Q: The target is a BrnT family toxin from Pseudomonadota: MKITSHPAKRQATLDNRGLDLDVDGAEAFAGRTLTLADDRHDYGEPRFQTYGFVRGRLVMVVWTPRGEARHVISMRHCHDKEARKVLPYLA

The starting antibody Fv, numbered sequentially along each chain, is: VH: QVQLVQSGAEVKKPGASVKVSCKASGYTFTKRSIHWVRQAPGQGLEWMGRIIPKDGDTKYAPRLQDRVTMTRDTSTSTVYMELSSLRSEDTAVYYCARNRRFSPLYWGQGTTVTVSS VL: DVVMTQSPLSLPVTLGQPASISCKSSQSFADSPMGRLINWFQQRPGQSPRRLIYEASKRDSGVPDRFSGSGSGTDFTLKISRVEAEDVGVYYCMQHLEYPYTFGQGTRLEIK

The predicted pose of the binder on its target:
Amino acid sequence: MKITSHPAKRQATLDNRGLDLDVDGAEAFAGRTLTLADDRHDYGEPRFQTYGFVRGRLVMVVWTPRGEARHVISMRHCHDKEARKVLPYLA
Amino acid sequence: QVQLVQSGAEVKKPGASVKVSCKASGYTFTKRSIHWVRQAPGQGLEWMGRIIPKDGDTKYAPRLQDRVTMTRDTSTSTVYMELSSLRSEDTAVYYCARNRRFSPLYWGQGTTVTVSS
Amino acid sequence: DVVMTQSPLSLPVTLGQPASISCKSSQSFADSPMGRLINWFQQRPGQSPRRLIYEASKRDSGVPDRFSGSGSGTDFTLKISRVEAEDVGVYYCMQHLEYPYTFGQGTRLEIK
Repeated sequence: MKITSHPAKRQATLDNRGLDLDVDGAEAFAGRTLTLADDRHDYGEPRFQTYGFVRGRLVMVVWTPRGEARHVISMRHCHDKEARKVLPYLA
Repeated sequence: QVQLVQSGAEVKKPGASVKVSCKASGYTFTKRSIHWVRQAPGQGLEWMGRIIPKDGDTKYAPRLQDRVTMTRDTSTSTVYMELSSLRSEDTAVYYCARNRRFSPLYWGQGTTVTVSS
Repeated sequence: DVVMTQSPLSLPVTLGQPASISCKSSQSFADSPMGRLINWFQQRPGQSPRRLIYEASKRDSGVPDRFSGSGSGTDFTLKISRVEAEDVGVYYCMQHLEYPYTFGQGTRLEIK
């Protein structure tokens, strides 16, 4: 699976959250996941939210298609309440 | 209920321009993109572009990029599509449509543009 | 551009019989979530298009359950389990994976 990200956002997310959009994104996508359409706003392009695991912790990854690649926009750890809601649905 | 009401039919000569309006109601105008799709007589659907009314951001089909301009007026909840340097091949019904779930769900009634050669 | 190829282009069907319309893309949607970027539209004579199916398989509100969508990779299908007279029209698939967004050529459904 090809993964891309904006370099400045990748560095900022690493600095502020300890998450690498490319490396940790690949790990999050590789395991058990739940992927939802992100229709919270009209971004002018399709966006998805993927829940997956990075180093044993649940993350939520926001991404958009770029050809056959997943372009990762953002990533964060999930709060305990959020994790309880989504964990039963990961496959 | 979401409504998109378009301006009336137009007859134009080759080389002229046409500007079609699409007035939106029944939702918060700035929250959803508006797309334009055209259909030549007896033919299929062609995506022309979209505008995000909040900031006016546009994306156009590359084939039309040099001739199409989309704008909006947030005070009247109206989007506009202008096509310049008209050719007989531009004869079509022009639709505006509002997105939901990444594709057009609510469609205007269509505006017929005839370009006579 | 992603090319969406429909077959058949003309589909005469006997009332009450099933109908099936194929849509093939020039680019693979093998990544499962990307297959959700396929939609189906119906255009009845003299009317604006109407979305029937979004995310490849989900029916919009008010769409009868005799319509169903499926598919993955490059191959997507719209099925009508029992064709009714009101189903006459042209059916389009659409991709919104990659700019510019593109439609199939259309399939004209007619009653024999």

A: All structures and binding outcomes here come from prediction rather than measurement.

Q: What happens in the first trial, with heavy I52V and light L37F?

A: Computed binding falls sharply. At the start, heavy Ile52 in CDR-H2 rests against target Gly44, and light Leu37 in CDR-L1 against target Pro46 and Phe48. The variant has no reliable pose. A bulky phenylalanine may crowd that patch, but the two mutations aren't tested separately.

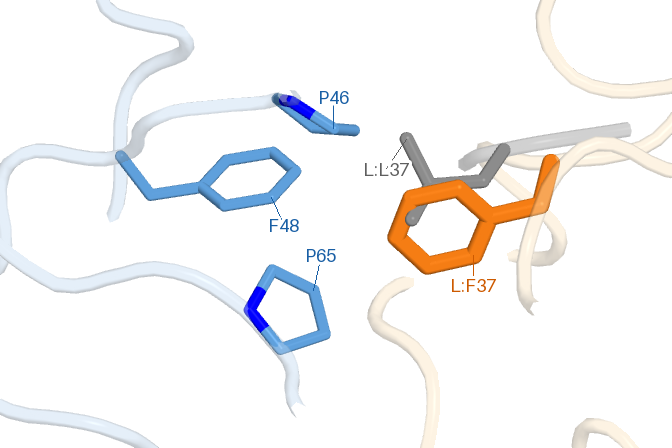
Light L37F near target Pro46, Phe48 and Pro65, with the old side chain gray, the new one orange and target residues blue. The close-ups each come from a single predicted structure, whose polar contacts are dashed; the description keeps to bonds found in a majority of the models.

Q: What about heavy R100L with light M34S and R36K?

A: Computed binding goes far down, with no dependable placement. Light Met34 originally covers target Trp63 and Pro65, light Arg36 hydrogen-bonds to the backbone of target Thr35, and heavy Arg100 in CDR-H3 grazes target Asp39. Serine may be too short to replace methionine's contacts.

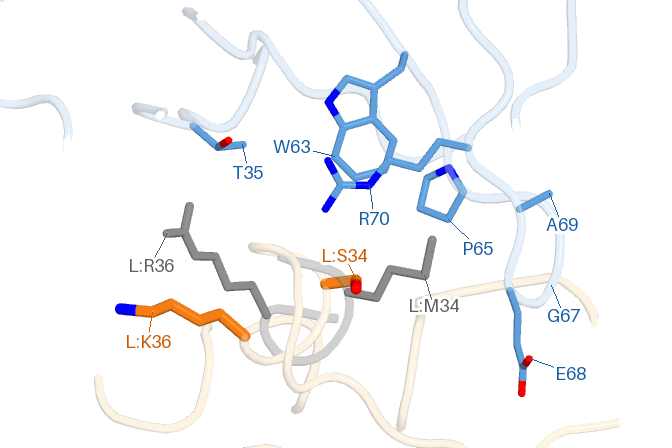
Light M34S and R36K near target Thr35, Trp63 and Pro65.

Q: And heavy S33T with light D31N and L37D?

A: The drop in computed binding is large, and the pose is uncertain. Beforehand, heavy Ser33 in CDR-H1 hydrogen-bonds to target Asp42, and light Asp31 forms a salt bridge with target Arg70. Neutralizing light Asp31 could hurt, as could placing a charge beside nonpolar target Pro46 and Phe48.

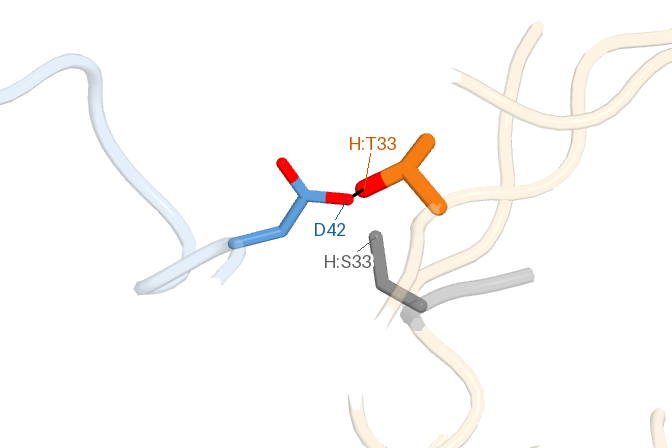
Heavy S33T beside target Asp42.

Q: How do heavy R32H, S33K and R101Q fare?

A: They send computed binding steeply down, leaving no trustworthy pose. Both arginines had salt bridges to target Asp39, which glutamine and a mostly neutral histidine are unlikely to replace. Lysine may also be too long for the serine's place beside target Asp42.

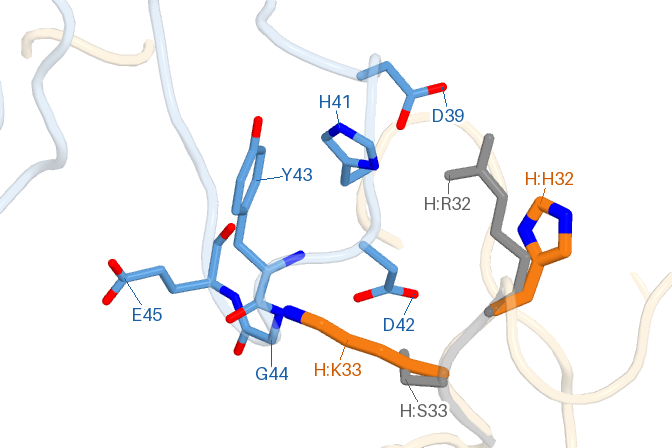
Heavy S33K and R32H, overlaid on the earlier pose, near target Asp39 and Asp42.

Q: What do heavy F102Y and light L97F do?

A: Computed binding plunges. Heavy Phe102 in CDR-H3 starts against target Ala37, Asp38 and Pro46, and light Leu97 in CDR-L3 against target Pro65. Both replacements add bulk, though without a credible pose, crowding is only a guess.

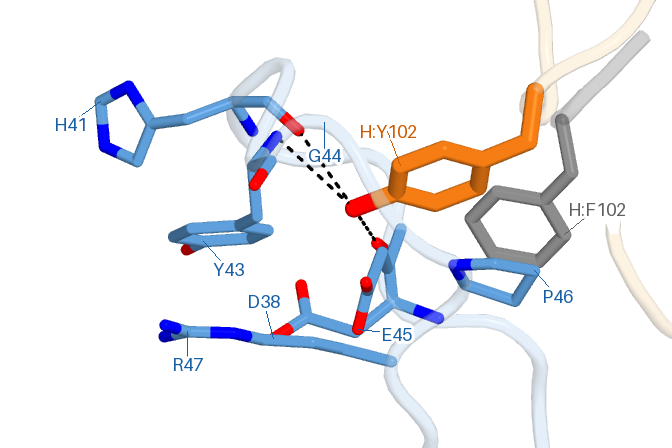
Heavy F102Y near target Asp38 and Pro46.

Q: Suppose the mutations are heavy R32K and F102R with light P33I?

A: Computed binding again goes far down, and the new contacts can't be trusted. Light Pro33 in CDR-L1 had nestled among target Thr35, Phe48 and Trp63. Losing its rigid ring may reshape the loop, while arginine brings charge toward target Pro46. Heavy position 32 stays positive.

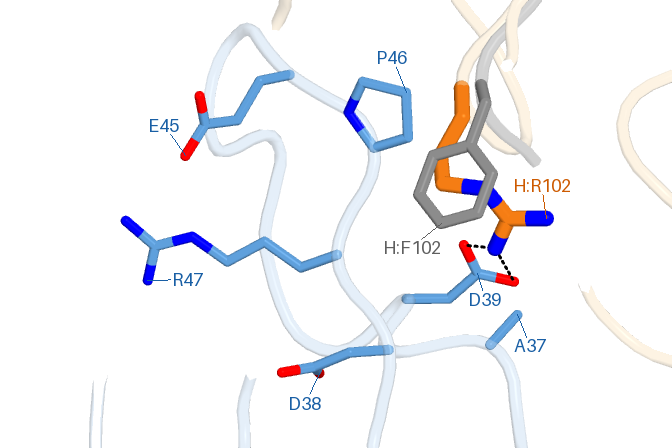
Heavy F102R near target Ala37, Asp38 and Pro46.

Q: What comes of heavy I52V with light M34K and A56L?

A: Computed binding goes up, making this the running best. Light Lys34 gives up target Trp63, keeps Pro65, and hydrogen-bonds to the backbone of target Gly67, Glu68 and Ala69. Its amine plausibly suits that loop's carbonyl oxygens. Heavy Val52 only skims the target, and light Leu56 in CDR-L2 makes no lasting contact. Heavy Arg100 takes over from heavy Arg101 in pairing with target Asp39. Since heavy I52V is tolerated here, light L37F looks the likelier problem in the first trial.

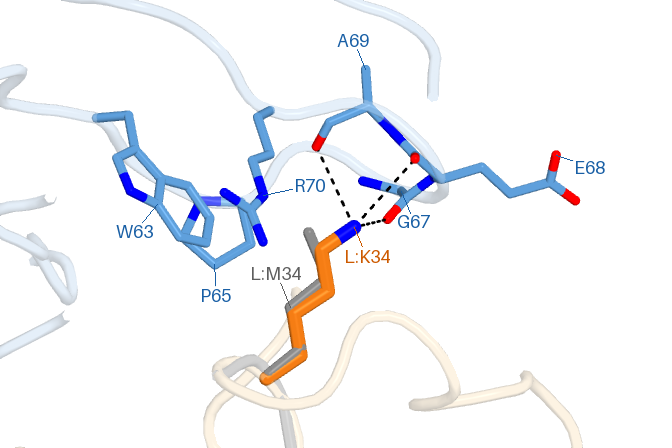
Light M34K near target Pro65, Gly67, Glu68 and Ala69.

Q: From there, what about light K34V and R36S?

A: Computed binding drops heavily, with no settled pose. Valine's side chain cannot donate the lysine's hydrogen bonds, and serine probably can't reach target Thr35 and Phe48 as the arginine does.

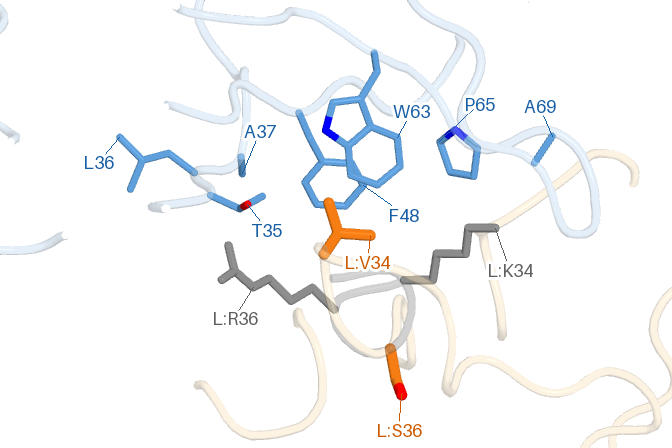
Light K34V and R36S, overlaid on the earlier pose, near target Thr35, Phe48 and Pro65.

Q: And heavy R50K with light Y99R and Y101H?

A: Computed binding goes down. In CDR-H2, heavy Lys50 hydrogen-bonds to the backbone of target Tyr43 instead of Gly44. In CDR-L3, light Arg99 loses the tyrosine's bond to target Gly44, while light position 101 stays marginal. Heavy Arg100 also loses its salt bridge, and heavy Ser33 bonds differently to target Asp42, suggesting a disturbed grip on this loop.

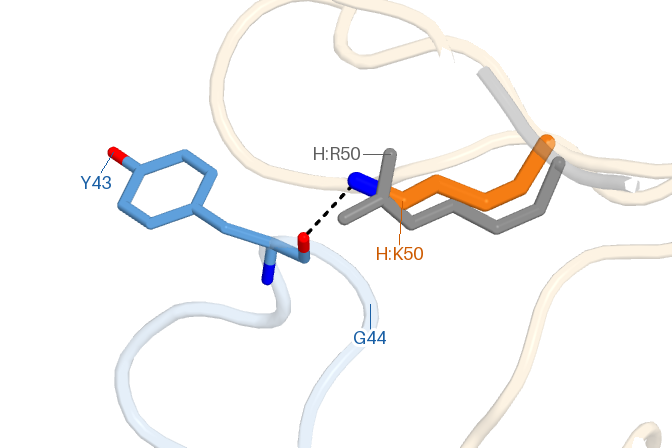
Heavy R50K beside target Tyr43 and Gly44.

Q: What is the effect of heavy R100K and R101K?

A: Computed binding holds about level, so the running best stays. Heavy Lys100 loses the salt bridge to target Asp39, but heavy Lys101 adds a backbone hydrogen bond to it, and heavy Asn99 bonds to target Asp42. These changes may cancel.

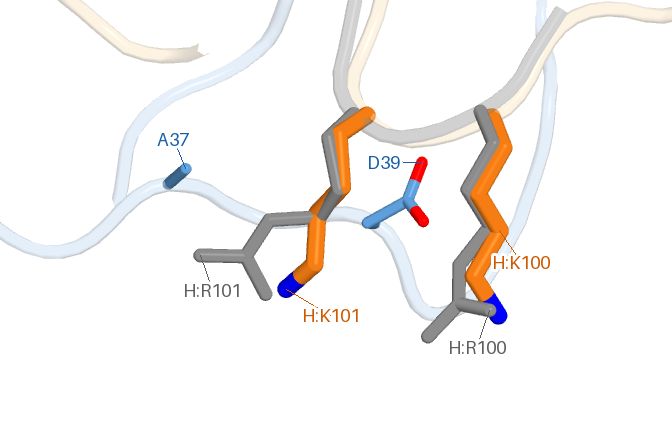
Heavy R100K and R101K near target Ala37 and Asp39.

Q: How about heavy F102D with light R36H?

A: Computed binding goes down a long way, and no convincing pose emerges. Aspartate is probably a poor substitute for a ring lying against target Ala37 and Pro46. Histidine may also miss the arginine's contacts with target Thr35 and Phe48.

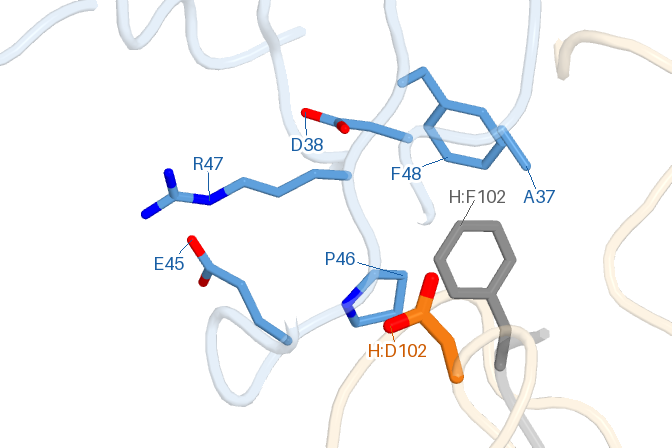
Heavy F102D near target Ala37, Asp38 and Pro46.

Q: What follows from heavy R100E and light K34M?

A: The pair lowers computed binding. Heavy Glu100 replaces a salt bridge with a like charge beside target Asp39. Light Met34 regains target Trp63 but loses the hydrogen bonds to the target's backbone. Either could explain the decline, which comes despite heavy Arg101 recovering its salt bridge.

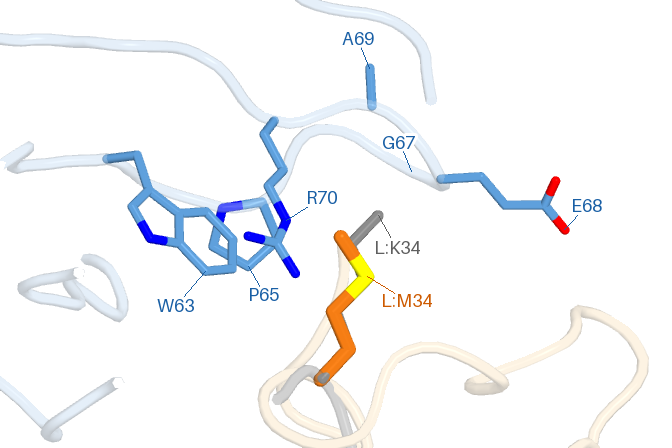
Light K34M near target Trp63, Pro65 and Gly67.

Q: And light H96I with E98D, both in CDR-L3?

A: Computed binding rises, and both mutations join the running best. Light Ile96 keeps the contact with target Pro46, perhaps as a better nonpolar match. Where glutamate only brushed target Gly67, the shorter light Asp98 bonds to its backbone and also meets target Arg66. Elsewhere, heavy Arg101 replaces heavy Arg32 in pairing with target Asp39, and heavy Asn99 bonds to target Asp42, so the gain may be spread out.

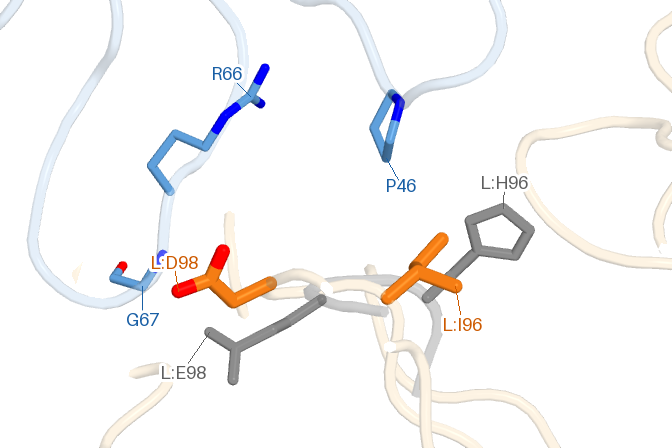
Light E98D and H96I near target Pro46, Arg66 and Gly67.

Q: What do light D31E, S32M and P33D give?

A: Computed binding goes down. Light Glu31 keeps the salt bridge to target Arg70, while light Met32 trades a backbone hydrogen bond to it for packing against target Phe29, Thr33 and Arg70. Light Asp33 bonds to target Thr35 but leaves target Phe48 and Trp63. Uncovering those rings may be the main cost.

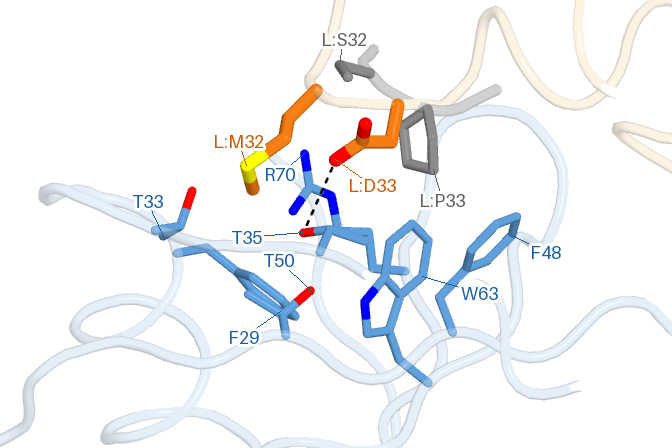
Light S32M and P33D near target Phe29, Thr35, Phe48, Trp63 and Arg70.

Q: What about heavy F102M with light Y99W?

A: Computed binding goes up, and this becomes the running best. Heavy Met102 keeps target Pro46 but lets go of target Ala37 and Asp39. Light Trp99 loses the hydrogen bond to target Gly44 and touches only lightly, while light Glu55 now sits near the like-charged target Asp39. The contacts don't explain this gain.

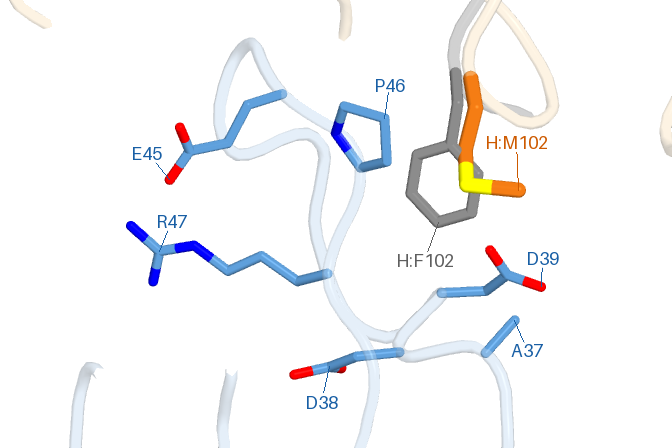
Heavy F102M near target Ala37, Asp39 and Pro46.

Q: And light P33G with Y101F?

A: Computed binding falls steeply. Light Gly33 loses nearly all the proline's contact with target Thr35, Phe48 and Trp63, and light Asp31 loses its salt bridge to target Arg70, possibly because glycine loosens the loop. Light Phe101 sits more firmly against target Pro46, but any benefit is outweighed.

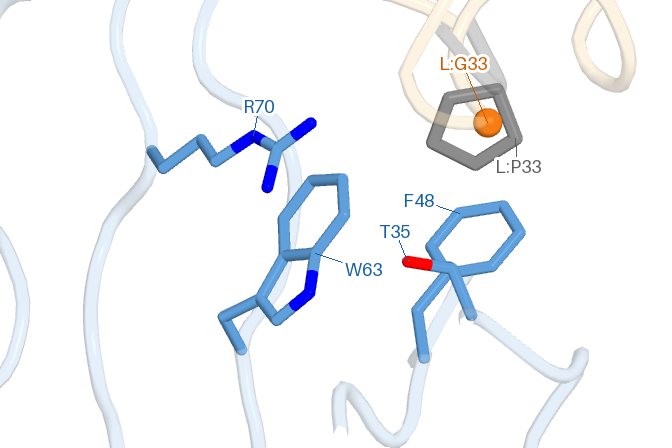
Light P33G near target Thr35, Phe48, Trp63 and Arg70.

Q: Which design is best overall?

A: It carries heavy I52V and F102M with light M34K, A56L, H96I, E98D and Y99W, and its computed binding is far above the start: VH: QVQLVQSGAEVKKPGASVKVSCKASGYTFTKRSIHWVRQAPGQGLEWMGRIVPKDGDTKYAPRLQDRVTMTRDTSTSTVYMELSSLRSEDTAVYYCARNRRMSPLYWGQGTTVTVSS VL: DVVMTQSPLSLPVTLGQPASISCKSSQSFADSPKGRLINWFQQRPGQSPRRLIYELSKRDSGVPDRFSGSGSGTDFTLKISRVEAEDVGVYYCMQILDWPYTFGQGTRLEIK

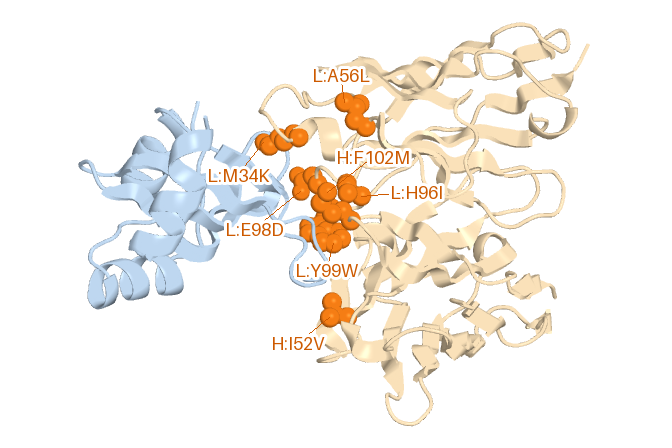
The final complex, with the target pale blue, the binder pale orange and side chains that differ from the start as orange spheres.

Q: What does this target want from a binder?

A: On the heavy chain, the predictions favor positive charge and hydrogen-bond donors along the target's acidic loop: Arg101 for target Asp39, Ser33 and Asn99 for target Asp42, and Arg50 for the backbone of target Gly44.

They favor nonpolar cover over target Pro46, Phe48, Trp63 and Pro65, supplied by heavy Met102 and light Pro33, Leu37 and Ile96. Nearby, acidic light Asp31 pairs with target Arg70, while light Lys34 offers a long donor to the target backbone from Gly67 to Ala69. Light Leu97 and Asp98 also hold target Gly67.

Because the mutations come in groups, individual roles remain inferences. Still, the predictions argue against replacing light Pro33, shortening light Lys34 or Arg36, putting charge at heavy 102 or light 37, adding bulk at light 37, or making heavy 100 acidic beside target Asp39.